The starting design was a 120-residue nanobody that could not be placed reliably on its target, papain inhibitor. All structures and binding outcomes were computed rather than measured.

Target: DIPIGQKMTGKMTYYTDKGYGACGTPIDASSQDLVAIPAAWWTTPNPNNDPLCRGVSVEVSYNGRTIRVPVRDKCPSCDRTHIDLSQAAFAKLAPLDRGVVNGITWKFVR

Starting binder: QLQLVETGGGLVKPGGSLRLSCVVSGFTFRYSVLAWVRQAPGKELEWVSDIRNVASLTYYADSVKGRFTISTDNAKNTLYLQMSSLKPEDTAVYYCARARLHGPGPDGYWGQGTQVTVSS

Here is the predicted structure of the unmutated complex.
């Protein structure tokens, strides 16, 4: 089960993929708010059918700011607490020149 | 116009080294996620390595880990792939890309490719 509301501490990065994300819908991470979730959280052989793709978002907090972004993609290279935000979403929390921010908190939400 | 131009391929003996370069224009290189992918004859496209440029976070496919190094030079808008301990299995056309990190297939931001041939 997806641990809704359970706070996690890890790092955030950003990416800019354009195409179809793991949830089977078109994405443009340079301009749309979304998040790629580490592979360890995905439970179905066809990720399009994964519970993560059905109304789940991530709430990310850093330095007094909080955003909520929908789960639309899978990050195969991310450690369990490392989230990969769309560039557009990351820019709402930190300057792009940061590249990576450690010590962020995040949780799954509906 | 978006352009990515790969150079540095060639014929090399097993155990040898090559350095591939990719000059990028038409988008903000510094904030980009950049990748090398390859396609051997008759094979599907294989992800080789990527870099989140500003963060200097790098990732490698298991088949190349320890032998290849990805890097950037922001002053020259250039992505590099330093390849060493080359094997015949590394023979492929190598493409640089504005990365599609988490999904298959091209999204229109690929170079024309450079051939690497590892052969006795």
């Amino acid at each position: 089960d997806i641990p809704i509301g359970q706070k996690m501490t890890g790092k955030m990065t950003y990416y800019t993929d354009k195409g179809y994300g793991a949830c089977g819908t078109p994405i443009d991470a340079s301009s749309q708010d979304l998040v790629a979730i580490p592979a360890a959280w995905w439970t179905t052989p066809n990720p399009n059918n994964d519970p993560l793709c059905r109304g789940v978002s991530v709430e990310v907090s850093y330095n007094g700011r909080t955003i909520r972004v929908p789960v639309r993609d899978k990050c195969p290279s991310c450690d369990r607490t490392h989230i990969d935000l769309s560039q557009a979403a990351f820019a709402k929390l930190a300057p792009l020149d940061r590249g990576v921010v450690n010590g962020i908190t995040w949780k799954f939400v509906r | 116009q978006l352009q990515l131009v790969e150079t540095g391929g060639g014929l090399v003996k097993p155990g040898g080294s090559l350095r591939l370069s990719c000059v990028v224009s038409g988008f903000t290189f510094r904030y980009s996620v950049l990748a090398w992918v390859r396609q051997a004859p008759g094979k599907e496209l294989e992800w080789v390595s990527d870099i989140r440029n500003v963060a200097s976070l790098t990732y490698y496919a298991d088949s190349v880990k320890g032998r290849f190094t990805i890097s950037t030079d922001n002053a020259k808008n250039t992505l590099y792939l330093q390849m060493s301990s080359l094997k015949p299995e590394d023979t492929a056309v190598y493409y640089c890309a504005r990365a599609r990190l988490h999904g298959p297939g091209p999204d229109g931001y690929w170079g024309q490719g450079t051939q690497v041939t590892v052969s006795s």

Numbering is sequential along each chain, not by an antibody scheme. Swaps are always in the binder.

The first variant, Arg30Tyr/Arg100His/Gly103Tyr, changed CDR1 and CDR3 residues whose contacts were undefined. For binding to the target, it was predicted to be beneficial, and it became the current lead. His100 lay against target Tyr15, Cys75 and Pro76 and hydrogen-bonded to Asp84, while Tyr103 met target Tyr20 and Tyr30 grazed target Asp97. The new CDR3 rings may have helped seat the loop, but no swap was isolated.

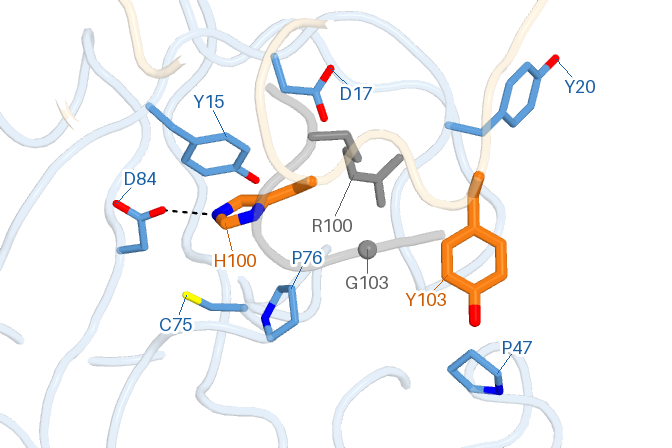
Arg100His/Gly103Tyr near target Tyr15, Tyr20 and Asp84, with old side chains gray, new ones orange and target residues blue. Only one of the repeated predictions is pictured each time, with dashes for its possible hydrogen bonds; only those that persist from model to model count as bonds in the text.

In Val33Gln/Ala99Gly/His102Pro, the outgoing valine had rested on target Tyr15, the alanine had brushed Tyr15 and Asp17, and the histidine had contacted Lys74. Introducing these swaps increased predicted affinity, and all were kept. Gln33 and binder Gly99 retained their partners, whereas Pro102 made no stable contact, so the contacts did not explain the gain.

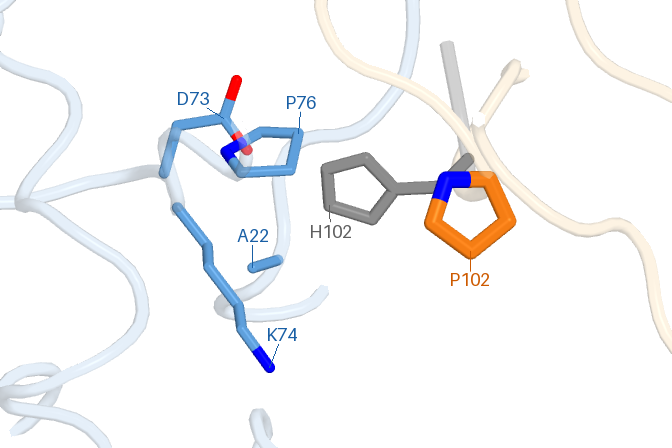
His102Pro with target Asp73, Lys74 and Pro76.

Asp50Thr/Ala55His/Tyr103Ala altered a hydrogen bond to target Ser77, a contact with target Gly99 and Val100, and a ring lying on target Gly21, Ala22 and Pro47. For modeled binding, it was harmful and was dropped. Thr50 touched Ser77 without bonding, while His55 kept only target Gly99 and Ala103 only Ala22. Binder Arg52 and Tyr31 also lost hydrogen bonds, suggesting a weakened polar network.

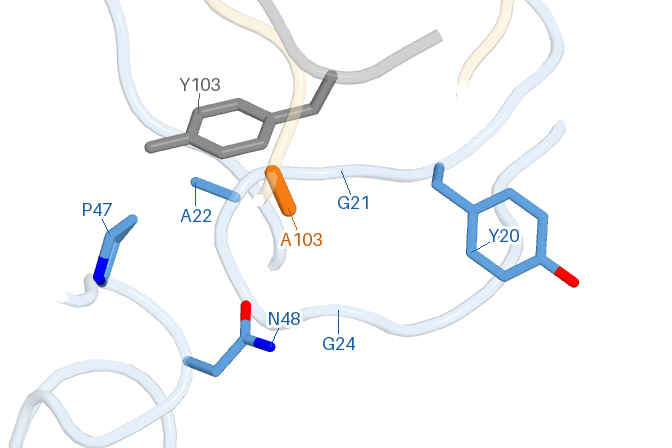
Tyr103Ala with target Gly21, Ala22 and Pro47.

Gln33Arg/His100Arg/Tyr103Leu replaced the glutamine on target Tyr15, the histidine bonded to target Asp84 and the same tyrosine. In the model it appeared to impair binding, and the lead stood. Both arginines formed salt bridges with target Asp17, but the Asp84 bond disappeared, Leu103 found no lasting partner, and binder Trp47 and Asp50 left target Ser77. The added charge pairs apparently did not offset these losses.

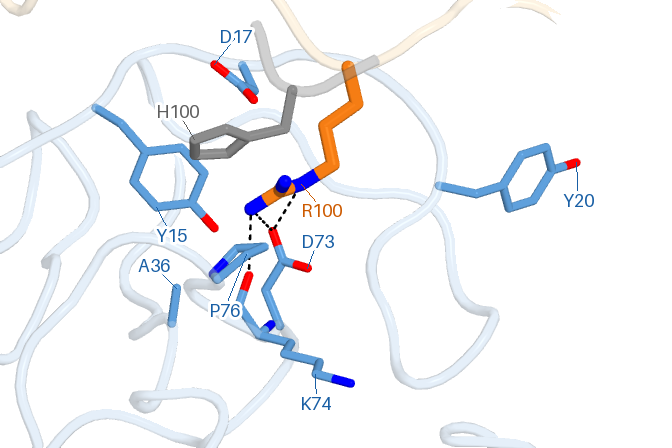
His100Arg with target Asp17, Asp73 and Lys74.

Gln33Arg was then made alone, at the CDR1 position touching target Tyr15. For binding, it was computed to be beneficial, and it joined the current lead. Arg33 stayed on Tyr15, while binder Arg98, His100 and Tyr109 gained contacts with target Asp17, Asp84 and Gly19, respectively. Although some hydrogen bonds were lost, CDR3 may have settled more favorably. The preceding setback therefore probably involved the accompanying swaps.

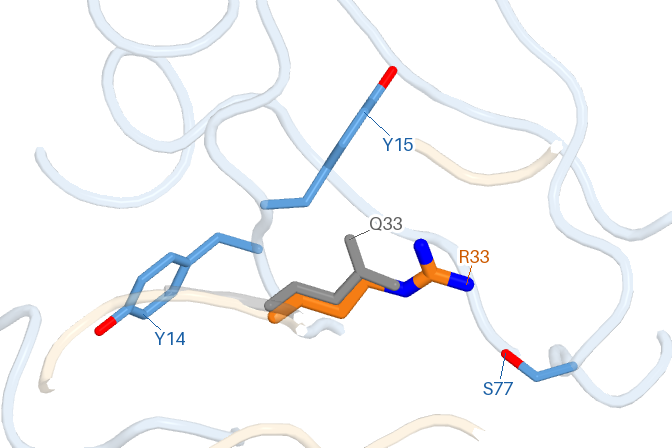
Gln33Arg with target Tyr14, Tyr15 and Ser77.

Arg33Leu/Tyr103Gly/Gly105Phe changed the arginine on target Tyr15, the tyrosine spanning target Tyr20 to Ala22 and Pro47, and a glycine skimming Tyr20. Introducing it decreased predicted affinity, and it was set aside. Leu33 kept Tyr15 and Phe105 leaned on Tyr20, but binder Val54 and Ala55 lost contacts. Moving the ring along CDR3 may have disturbed CDR2, or losing Arg33 may have been costly.

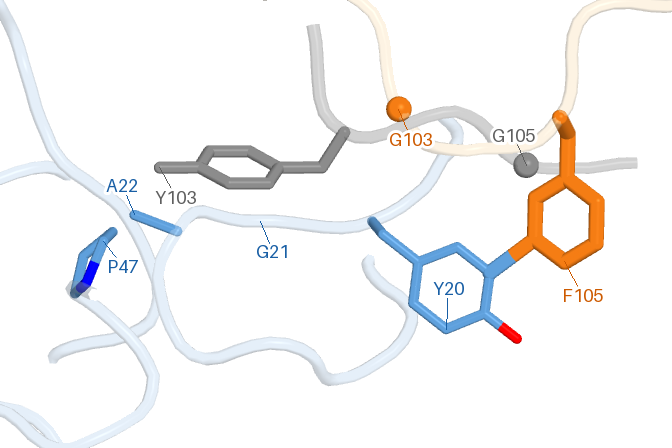
Tyr103Gly/Gly105Phe with target Tyr20, Ala22 and Pro47.

Tyr103Gly alone removed the ring from that same patch. For predicted binding, it was essentially inconsequential, and the lead retained Tyr103. The glycine only grazed the target, while binder Arg52 and Arg98 regained hydrogen bonds. Despite its broad contact, the ring seemed dispensable.

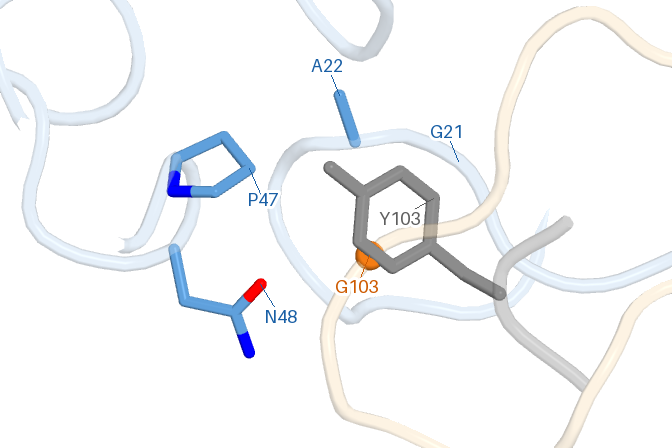
Tyr103Gly with target Gly21, Ala22, Pro47 and Asn48.

Thr28Asp/His100Arg/Tyr103Asp replaced a threonine with no regular partner, the histidine nestled among target Tyr15, Lys74, Cys75, Pro76 and Asp84, and the tyrosine on target Tyr20. As modeled, it appeared to impair binding severely and was discarded. Asp28 remained free, Asp103 bonded through its backbone to Tyr20, and Arg100 kept only Pro76 while adding a backbone bond to target Asp17. Arginine probably fitted the histidine's site poorly, although the new acids may have contributed.

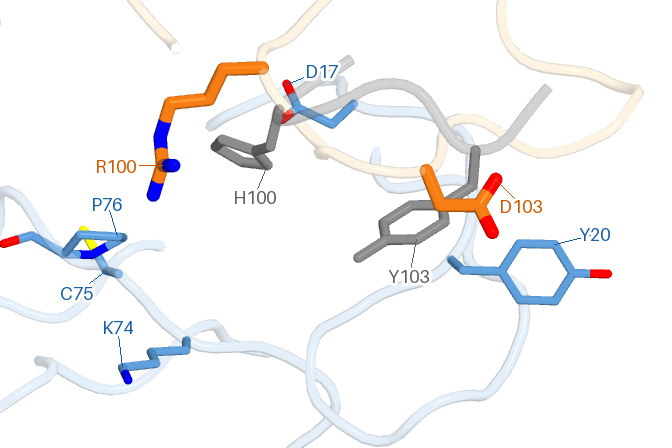
His100Arg/Tyr103Asp with target Asp17, Tyr20 and Pro76.

Next came Arg52Val/Tyr59Gln/Gly99Arg. In CDR2, Arg52 had hydrogen-bonded to target Thr13 and Tyr14 and formed a salt bridge with Asp84, and Tyr59 had engaged target Lys11, Ser77 and His82. The CDR3 glycine had brushed target Asp17. For binding, the variant was predicted to be strongly detrimental and was not kept. Val52 touched target Thr13 and Gly99, Gln59 made only glancing contacts, and Arg99 reached target Asp17 and Tyr20. Lost CDR2 bonds or crowding at binder position 99 could each have been responsible.

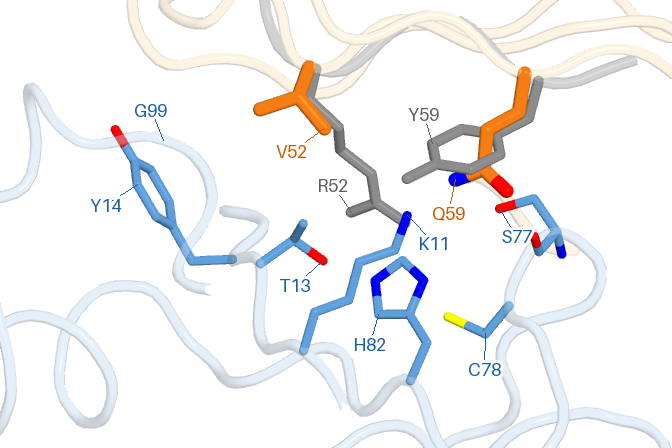
Arg52Val/Tyr59Gln with target Lys11, Thr13, Ser77 and His82.

Tyr30Glu/Val54Gln/Asp107Gln changed a tyrosine grazing target Asp97, a valine resting on target Asp97 and Gly99, and an aspartate without stable contacts. Introducing it sharply decreased computed affinity, leaving the lead in place. Glu30 and Gln107 found no partners, Gln54 touched only lightly, and binder Tyr31 lost its hold on target Leu96 and Asp97. An acid near Asp97 and a longer, polar replacement for valine may have loosened this edge.

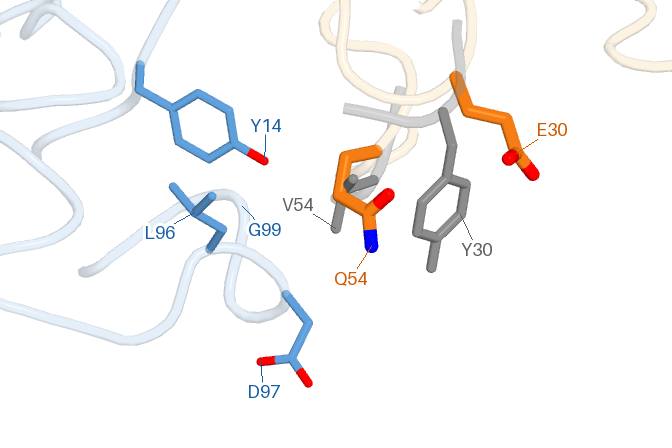
Tyr30Glu/Val54Gln with target Leu96, Asp97 and Gly99.

Arg33Gln/Leu101Phe/Tyr103Thr replaced the arginine on target Tyr15, an unengaged leucine and the tyrosine on target Tyr20. For predicted binding, it was harmful and was rejected. Gln33 kept Tyr15, Phe101 reached target Ala22 and Pro47, and Thr103 skimmed Tyr20, but binder Tyr59 lost target Lys11 and His82. Reversing the earlier gain at position 33 plausibly contributed.

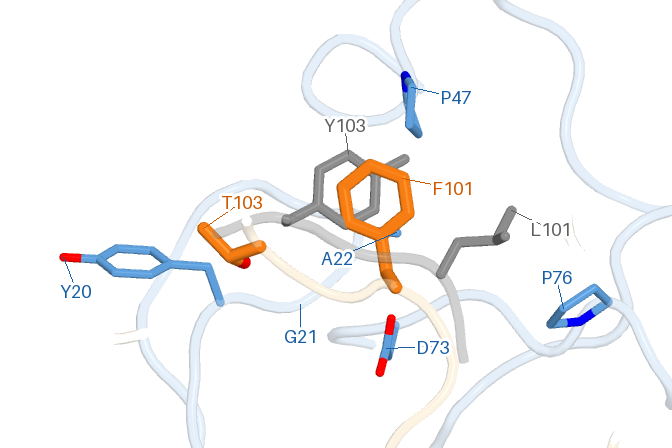
Leu101Phe/Tyr103Thr with target Tyr20, Ala22 and Pro47.

Arg52Leu/Leu57Glu/His100Ile removed both side chains bonded to target Asp84, plus a leucine on target Val100. In the model it appeared to impair binding greatly, and the lead was unchanged. Leu52 and Ile100 still lay against the target, and Glu57 added a salt bridge with target Lys11. Hydrocarbon side chains cannot hydrogen-bond to a carboxylate, so losing the Asp84 bonds was a likely cause.

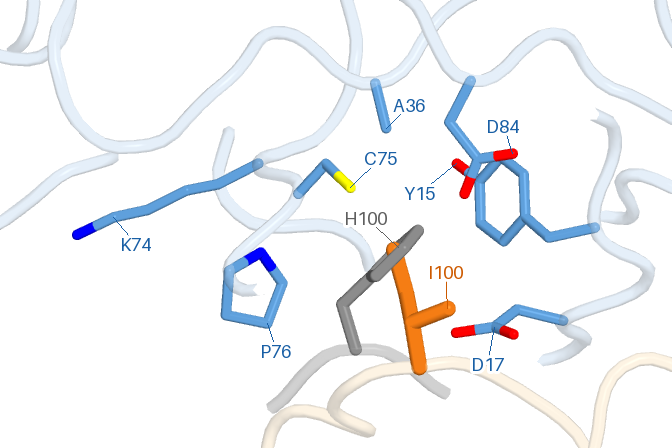
His100Ile with target Tyr15, Pro76 and Asp84.

Tyr59Leu/His100Trp/Pro106Phe changed the residues bonded to target Lys11 and Asp84 and a proline on target Tyr20. For binding, it was computed to be detrimental and was dropped. Leu59 retained only target Ser77, Trp100 kept target Pro76 and added a backbone bond to Asp17, and Phe106 held no contact. Tryptophan may have been too bulky for the site, and leucine lacked tyrosine's hydroxyl.

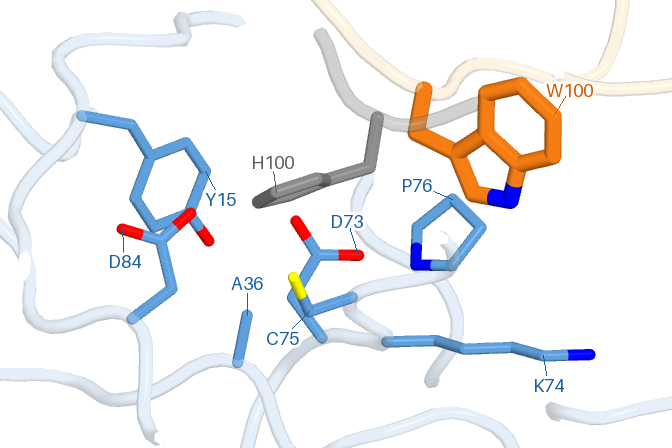
His100Trp with target Tyr15, Pro76 and Asp84.

Tyr109His exchanged a CDR3 ring lying on target Lys18 and Gly19. Introducing it left predicted affinity about unchanged, so Tyr109 stayed. His109 touched Lys18 and hydrogen-bonded to its backbone, perhaps compensating for the lost Gly19 contact.

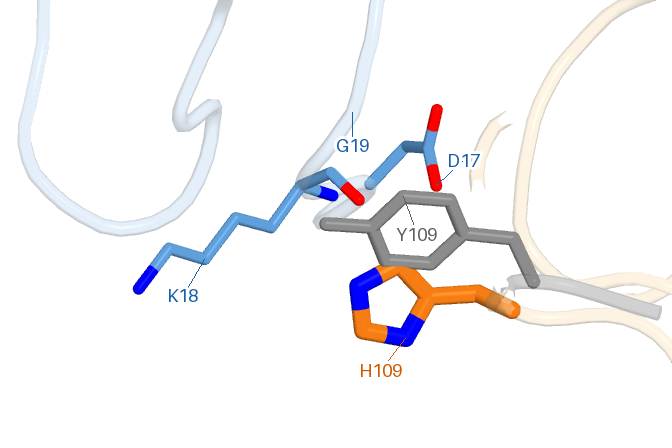
Tyr109His with target Asp17, Lys18 and Gly19.

Gly99Leu added a branched side chain where the binder had only brushed target Asp17. For modeled binding, it was very harmful and was discarded. The nanobody could no longer be placed reliably, suggesting that this position had little room or needed a small residue to shape CDR3.

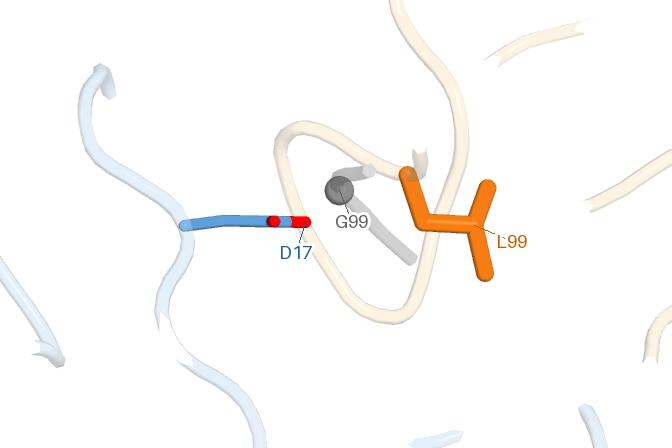
Gly99Leu with target Asp17.

The best design overall was the lead established by Gln33Arg, carrying Arg30Tyr/Val33Arg/Ala99Gly/Arg100His/His102Pro/Gly103Tyr relative to the start. Its predicted binding was far better than the starting design's, with moderate confidence in the interface.

Final binder: QLQLVETGGGLVKPGGSLRLSCVVSGFTFYYSRLAWVRQAPGKELEWVSDIRNVASLTYYADSVKGRFTISTDNAKNTLYLQMSSLKPEDTAVYYCARGHLPYPGPDGYWGQGTQVTVSS

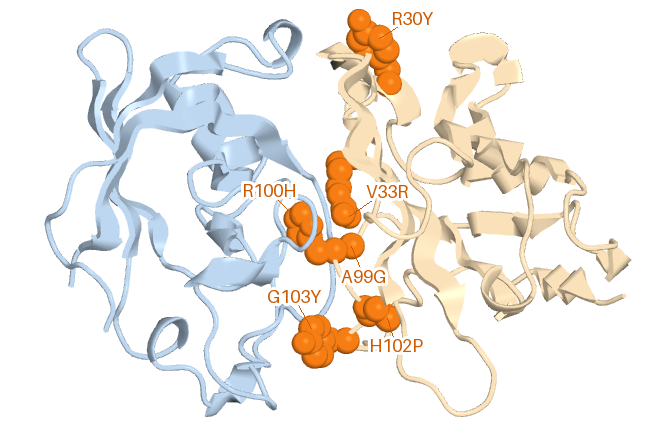
The final complex, with the target pale blue, the binder pale orange and side chains that differ from the start as orange spheres.

Overall, the predictions favored a binder that engaged target Asp84 through both His100, a compact polar ring beside target Tyr15 and Pro76, and Arg52, which also bonded to target Thr13 and Tyr14. Binder Trp47, Asp50 and Tyr59 supplied rings and hydrogen bonds around target Ser77, while Tyr31 and the nonpolar Val54, Ala55 and Leu57 covered the target from Leu96 to Val100. These assignments rested on contacts and combined swaps. Single swaps supported arginine over glutamine at binder position 33 and glycine over leucine at 99, and showed some tolerance at 103 and 109. The predictions argued against bulk at binder position 99 and, less directly, against replacing His100 or Tyr59, making position 52 hydrophobic, or placing acidic or longer polar side chains near target Asp97.